Interviewer: How does an antibody grip helices covered in charged and polar side chains, with little hydrophobic surface between them? That is the problem at this site on a DUF3144 domain-containing protein from Gammaproteobacteria bacterium SG8_31.

The target is: MTDEATEREFRRVADTFIDLANEHIQTIQKENVGMALLFAAARFNAFVVASHAGTLEKYEGEHDKAVEFFTAEYLRMLRENLDDYRRAFEEAG

The starting Fv is: VH: QVQLQQPGAELVMPGASVKLSCKASGYTSKDSYMHWVKQRPGEGLEWIGEIDPGDGYTNDNQKFKGKATLTVDKSSSTAYMQLSSLTSEDSAVYYCARSGSLALSRHLMSYWGQGTSVTVSS VL: DIQMTQSPSSLSASLGGKVTITCKASQDVRYKLAWYQHKPGKGPRLLIHYTKFPYPGIPSRFSGSGSGRDYSFSISNLEPVDIATYYCLQSYNGYTFGAGTKLELK

Predicted complex (target, then binder):
Amino acid sequence: MTDEATEREFRRVADTFIDLANEHIQTIQKENVGMALLFAAARFNAFVVASHAGTLEKYEGEHDKAVEFFTAEYLRMLRENLDDYRRAFEEAG
Amino acid sequence: QVQLQQPGAELVMPGASVKLSCKASGYTSKDSYMHWVKQRPGEGLEWIGEIDPGDGYTNDNQKFKGKATLTVDKSSSTAYMQLSSLTSEDSAVYYCARSGSLALSRHLMSYWGQGTSVTVSS
Amino acid sequence: DIQMTQSPSSLSASLGGKVTITCKASQDVRYKLAWYQHKPGKGPRLLIHYTKFPYPGIPSRFSGSGSGRDYSFSISNLEPVDIATYYCLQSYNGYTFGAGTKLELK
Repeated sequence: MTDEATEREFRRVADTFIDLANEHIQTIQKENVGMALLFAAARFNAFVVASHAGTLEKYEGEHDKAVEFFTAEYLRMLRENLDDYRRAFEEAG
Repeated sequence: QVQLQQPGAELVMPGASVKLSCKASGYTSKDSYMHWVKQRPGEGLEWIGEIDPGDGYTNDNQKFKGKATLTVDKSSSTAYMQLSSLTSEDSAVYYCARSGSLALSRHLMSYWGQGTSVTVSS
Repeated sequence: DIQMTQSPSSLSASLGGKVTITCKASQDVRYKLAWYQHKPGKGPRLLIHYTKFPYPGIPSRFSGSGSGRDYSFSISNLEPVDIATYYCLQSYNGYTFGAGTKLELK
């Protein structure tokens, strides 16, 4: 699979989560849906860390690295998306 | 500011092919899909297909299979639609459209070109 | 293939009034329903996406609702600039526009 095909599949999967969020905001406040998404990501990524570690000792050794990594990645992605919205507002004005 | 630049008109002969362009300006990153839409005189809007500018992947309306071929040139930020074997049924206004970054979906048709009027001469 | 039945095909209304346009899909489109305004000589303008959410810059007098197969779009406080043809679009499976509703002033 090419790097472009892999990237397209990643975006397709991300879109499925967004589609589900859009269904929930029909009956649940969008801010609450946003927090639920954030919690779900944290829960799943903790599972991934635990799965790679295999033992409590290795898990404790990876804990601070995992927090640092996921915090940095989320911040980077959030800033990119906020910048996209800023540009779109500038285009609409 | 996102603007989609399309030629205003094309006059073409029956049986020929024409390649329509849609040049994006302003913000075009993030792999938003480019869509093409047809409108014949006095008729409604009809979706032709969409193309991912990142890898050229297309999702096409089966009705236009063999008629319309979508491509992109990333270096010039230009999408193209080639219409082949032209007949009078192909005389229409053709729009390009893409998602703005405000969309919850990369497939949203939030920004549109002004359209290219294609006339297939008799 | 999802078919969209848009009603009515044309509509006449007074300034300051309210109009409602409906679209019925041949199957559930899971809220993936948008509304467009189209004026001659211009590209279509996105008004409402995902059933009820206005696109940025769209006045609040434009609104949408619905679920499943049944969707509605309304314009309140009609202004002369609202004279146009309006289309729904489903994007759940492929992309299908409704046939359009031409809005005229009385």

Designer: Every structure and binding outcome here is a computer prediction, not a measurement. Binder residues are labelled VH or VL and numbered sequentially along each chain. Each candidate is made from, and compared with, the incumbent, the best design so far.

Interviewer: VH D55 touches target E4 and salt-bridges R8, while VL K52 hydrogen-bonds to the backbone of target Q26. What do VH D55->Q and VL K52->V do?

Designer: Computed binding goes down sharply, and no reliable pose emerges. Losing the salt bridge is a plausible cause, but either change could be responsible.

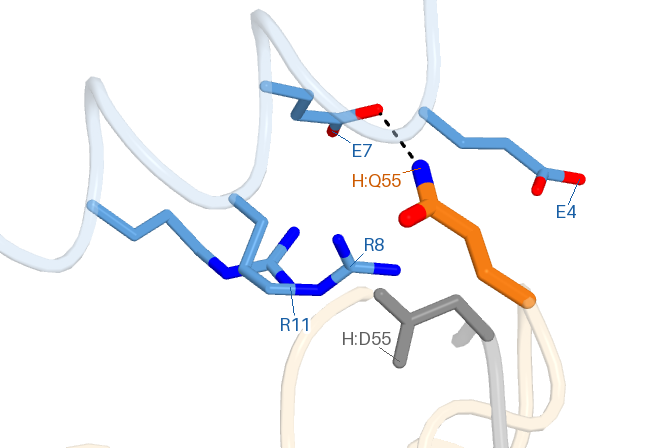
VH D55->Q near target E4, E7, R8 and R11, with the old side chain gray, the new one orange and the target blue. Only one of the repeated predictions is pictured each time, with dashes for its possible hydrogen bonds; the discussion ignores those that don't recur across predictions.

Interviewer: VL R30 pairs with target E23, and VL F53 rests against target I25. What about VL R30->F with VL F53->V?

Designer: The calculation disfavors the pair. The pose is uncertain, though removing a charge pair and shrinking a hydrophobic contact could both hurt.

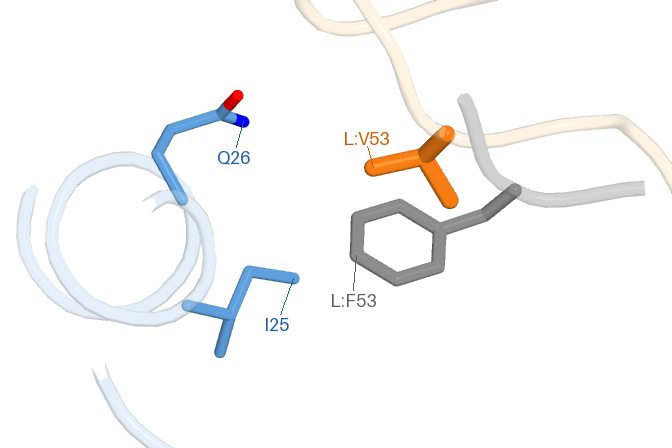
VL F53->V beside target I25 and Q26.

Interviewer: Suppose VH D55->Y replaces target R8's partner, and VL Y31->D replaces a ring lying against target E23 and Q26?

Designer: This is expected to be a far weaker binder, with no dependable pose. It presumably gives up an attraction while bringing an acid near target E23.

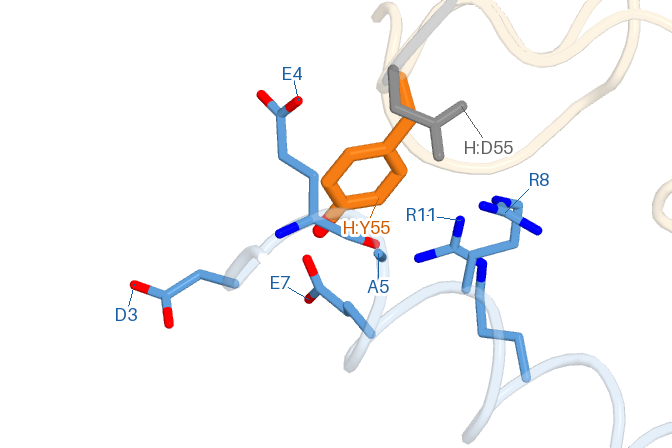
VH D55->Y, overlaid on the incumbent's pose, near target E4, E7, R8 and R11.

Interviewer: And VL K52->N with VL F53->L, where the old residues meet target Q26 and I25?

Designer: Computed binding holds steady, so the incumbent stays. VL N52 hydrogen-bonds to target Q26 and VL L53 covers I25, apparently preserving both roles, although VH L104 leaves target N22.

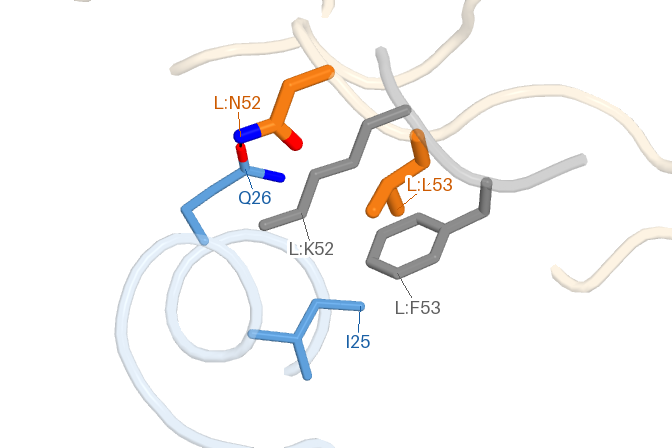
VL K52->N and VL F53->L beside target I25 and Q26.

Interviewer: VH Y27 hydrogen-bonds to target D84 and also touches R87 and E91. How does VH Y27->F fare with VL F53->P, at the target I25 contact?

Designer: The calculation has no real preference. Both new residues merely graze the target. Fresh contacts may compensate: VH T28 with target R87, and VL Y50 with target D19 and E23.

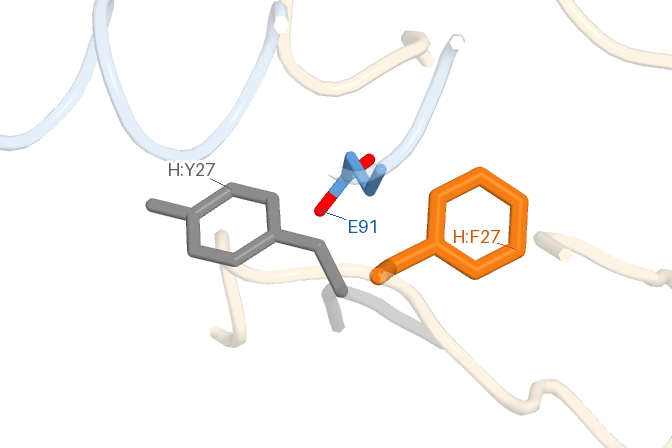
VH Y27->F near target E91, with the old binder overlaid on the new pose.

Interviewer: VH L102 lies against target Y85, A88 and F89, and VL Y31 against E23 and Q26. What follows from VH L102->A and VL Y31->F?

Designer: Predicted binding is much the same. VH A102 makes no lasting contact, but VH A103 settles against target Y85, perhaps filling in. VL F31 keeps target Q26.

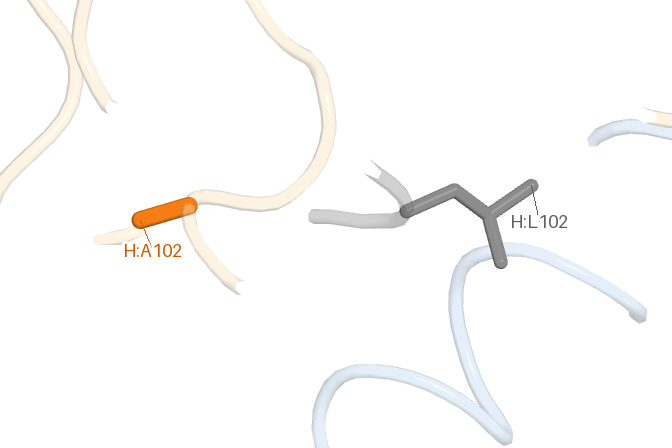
VH L102->A, with the old binder overlaid on the new pose and no target residue close enough to draw.

Interviewer: VH A103 only brushes target Y85. What if VH A103->L accompanies VL F53->H, the position covering target I25?

Designer: The candidate is neither favored nor disfavored. VH L103 hydrogen-bonds to target Y85 through its backbone, while VL H53 hardly reaches I25, so gain and loss may cancel.

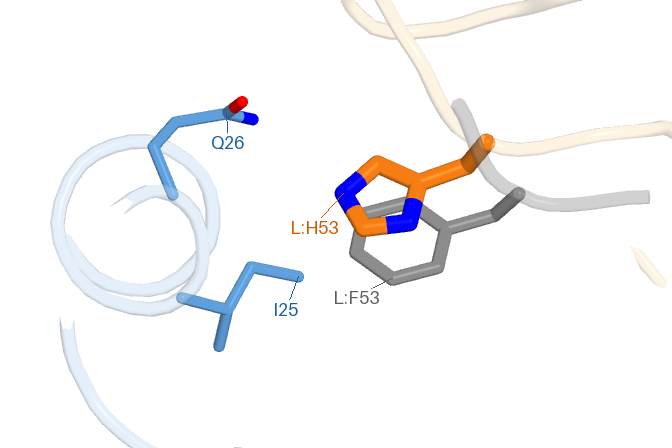
VL F53->H beside target I25 and Q26.

Interviewer: What does VL Y31->W do alone, enlarging the ring against target E23 and Q26?

Designer: It leaves computed binding level. Tryptophan keeps both contacts. Elsewhere VH K30 pairs with target E7 while VH L102 loses target A88 and F89, part of a seemingly even trade.

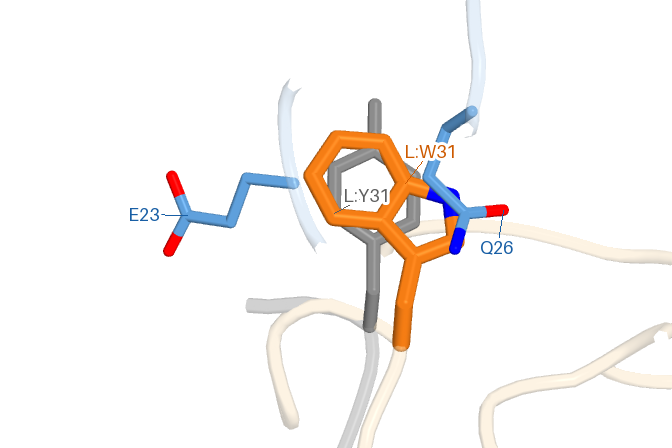
VL Y31->W beside target E23 and Q26.

Interviewer: VH G54 has no consistent target contact. What about VH G54->L?

Designer: Expected binding is essentially unchanged. Leucine reaches target R11, but VH Y27 loses its packing against target D84, possibly offsetting that.

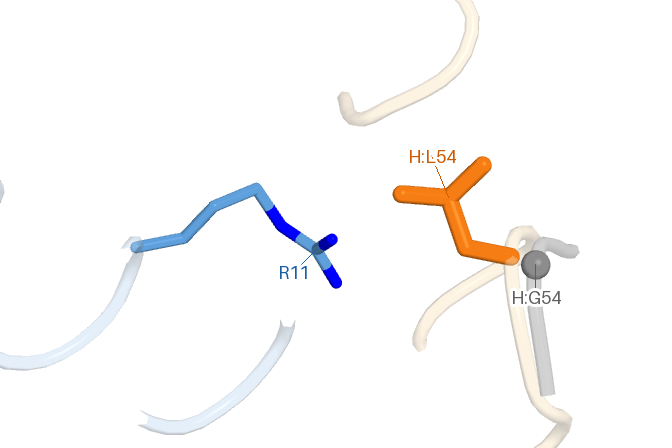
VH G54->L beside target R11.

Interviewer: Take VH D55->S, at the salt bridge to target R8, with VH A103->S, at the light contact with target Y85.

Designer: Computed binding goes down, and the pose is unresolved. Every replacement of VH D55 so far is disfavored, suggesting its charge matters, though each comes with another change.

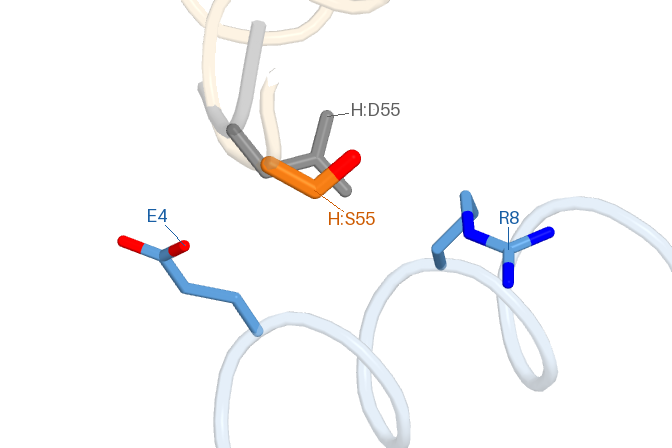
VH D55->S near target E4 and R8.

Interviewer: How about VL Y31->H, again at the ring touching target E23 and Q26?

Designer: A weaker binder is expected, with no trustworthy pose. Since phenylalanine and tryptophan appear tolerated and the aspartate candidate is not, this position probably prefers a more hydrophobic ring.

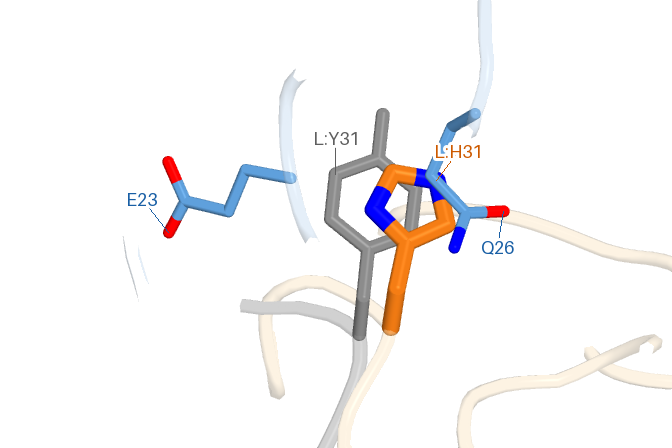
VL Y31->H near target E23 and Q26.

Interviewer: VH S101 sits against target D84. What does VH S101->D do?

Designer: Computed binding goes up, and this becomes the incumbent. VH D101 stays against target D84, where like charges should repel, so that contact doesn't explain the gain. Shifts elsewhere might: VH D52 pairs with target R8, VH L102 meets D84, and the VH A103 backbone bonds to N22. Meanwhile, VH Y27 releases target D84.

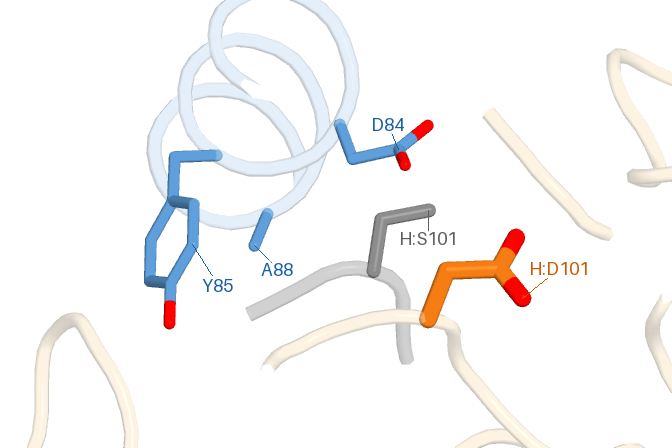
VH S101->D beside target D84, Y85 and A88.

Interviewer: VH Y57 leans on target R8, and VH D101 now on target D84. What about VH Y57->F with VH D101->N?

Designer: The calculation favors the pair, and both carry forward. VH F57 keeps target R8, VH N101 only skims D84, and VL K52 loses target Q26. Relief of charge repulsion is plausible, but the two changes can't be separated.

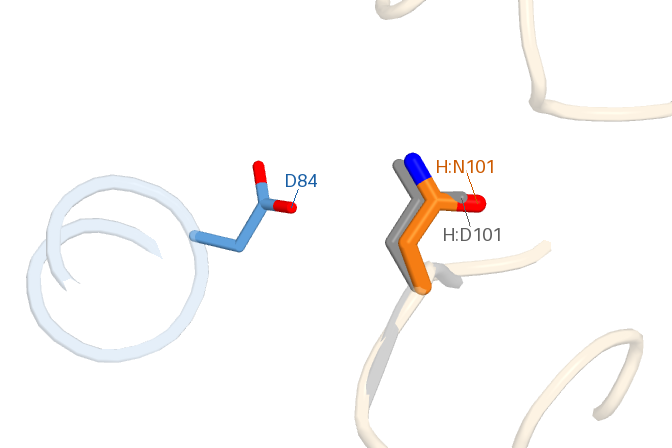
VH D101->N beside target D84.

Interviewer: The VH A103 backbone now bonds to target N22 and Y85, and VL Y50 touches N22. How do VH A103->Y and VL Y50->M fare?

Designer: They are disfavored, so the incumbent stands. VH Y103 reaches target I18 but loses those backbone bonds, while VL M50 keeps N22 and bonds through its backbone to Q26. Tyrosine may displace the loop, though leucine's earlier tolerance argues against bulk alone, and the methionine could contribute.

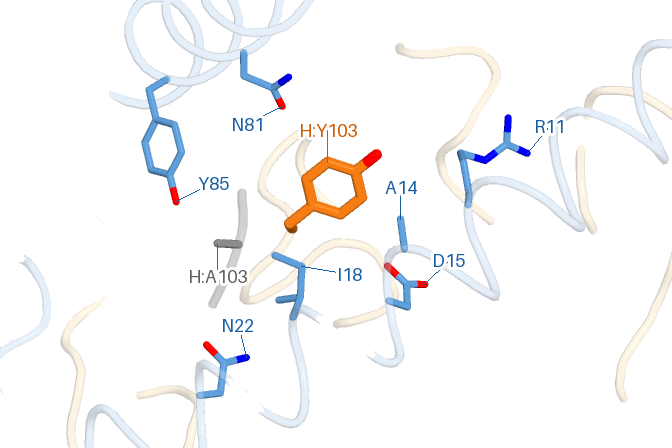
VH A103->Y among target residues including I18, N22 and Y85.

Interviewer: VH Y27 now rests on target R87, and VL F53 still on target I25. What comes of VH Y27->F with VL F53->Y?

Designer: This is expected to be a stronger binder, and it becomes the incumbent. VH F27 has no stable contact, VL Y53 keeps target I25, and VH Y111 gains a hydrogen bond to the target A88 backbone. A small repositioning may help, but neither change earns the credit alone.

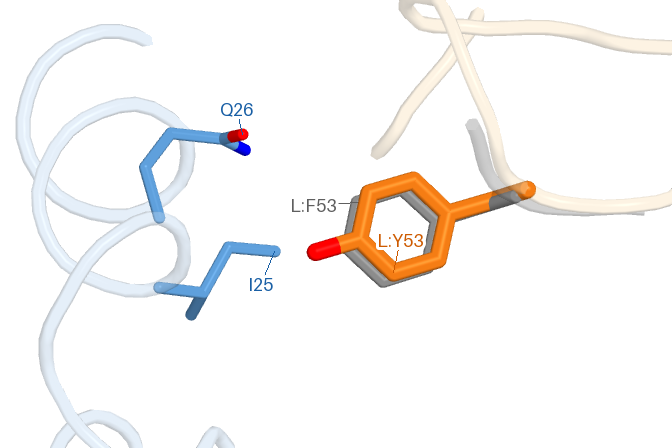
VL F53->Y beside target I25 and Q26.

Interviewer: Which design is best overall?

Designer: That one, carrying VH Y27->F, VH Y57->F, VH S101->N and VL F53->Y. Its computed binding is far above the start's, with moderate confidence in the modelled interface.

Its sequence is: VH: QVQLQQPGAELVMPGASVKLSCKASGFTSKDSYMHWVKQRPGEGLEWIGEIDPGDGFTNDNQKFKGKATLTVDKSSSTAYMQLSSLTSEDSAVYYCARSGNLALSRHLMSYWGQGTSVTVSS VL: DIQMTQSPSSLSASLGGKVTITCKASQDVRYKLAWYQHKPGKGPRLLIHYTKYPYPGIPSRFSGSGSGRDYSFSISNLEPVDIATYYCLQSYNGYTFGAGTKLELK

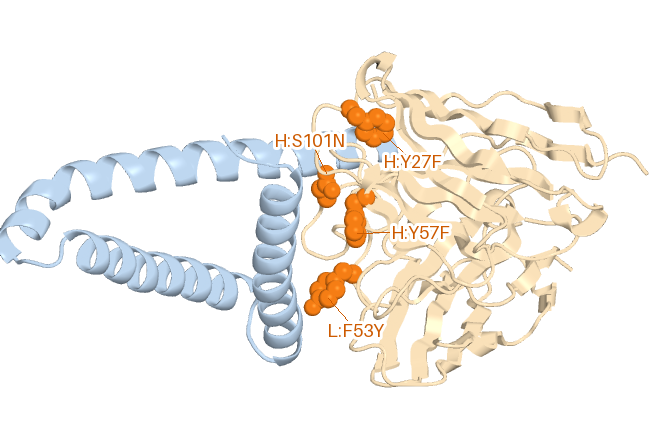
The final complex, with the target pale blue, the binder pale orange and side chains differing from the start as orange spheres.

Interviewer: So what does this target want from a binder?

Designer: The predictions favor matched charges: acids at VH D52 and D55 for target R11 and R8, and bases at VH R106, VL K32 and VL R30 for the target's acidic stretch of D15, D19 and E23. Several of those rest on modelled contacts alone.

They also favor a hydrophobic aromatic at VL 31 against target Q26, and a VH loop that lays L102 on target Y85 while the A103 backbone bonds to target N22 and Y85. The best design has a neutral amide at VH 101 and rings at VH 57 and VL 53, against target R8 and I25, though VL 53 tolerates several side chains.

They argue against histidine at VL 31 and, less certainly because the changes come paired, against aspartate there, tyrosine at VH 103, or removing the charge from VH D55 or VL R30.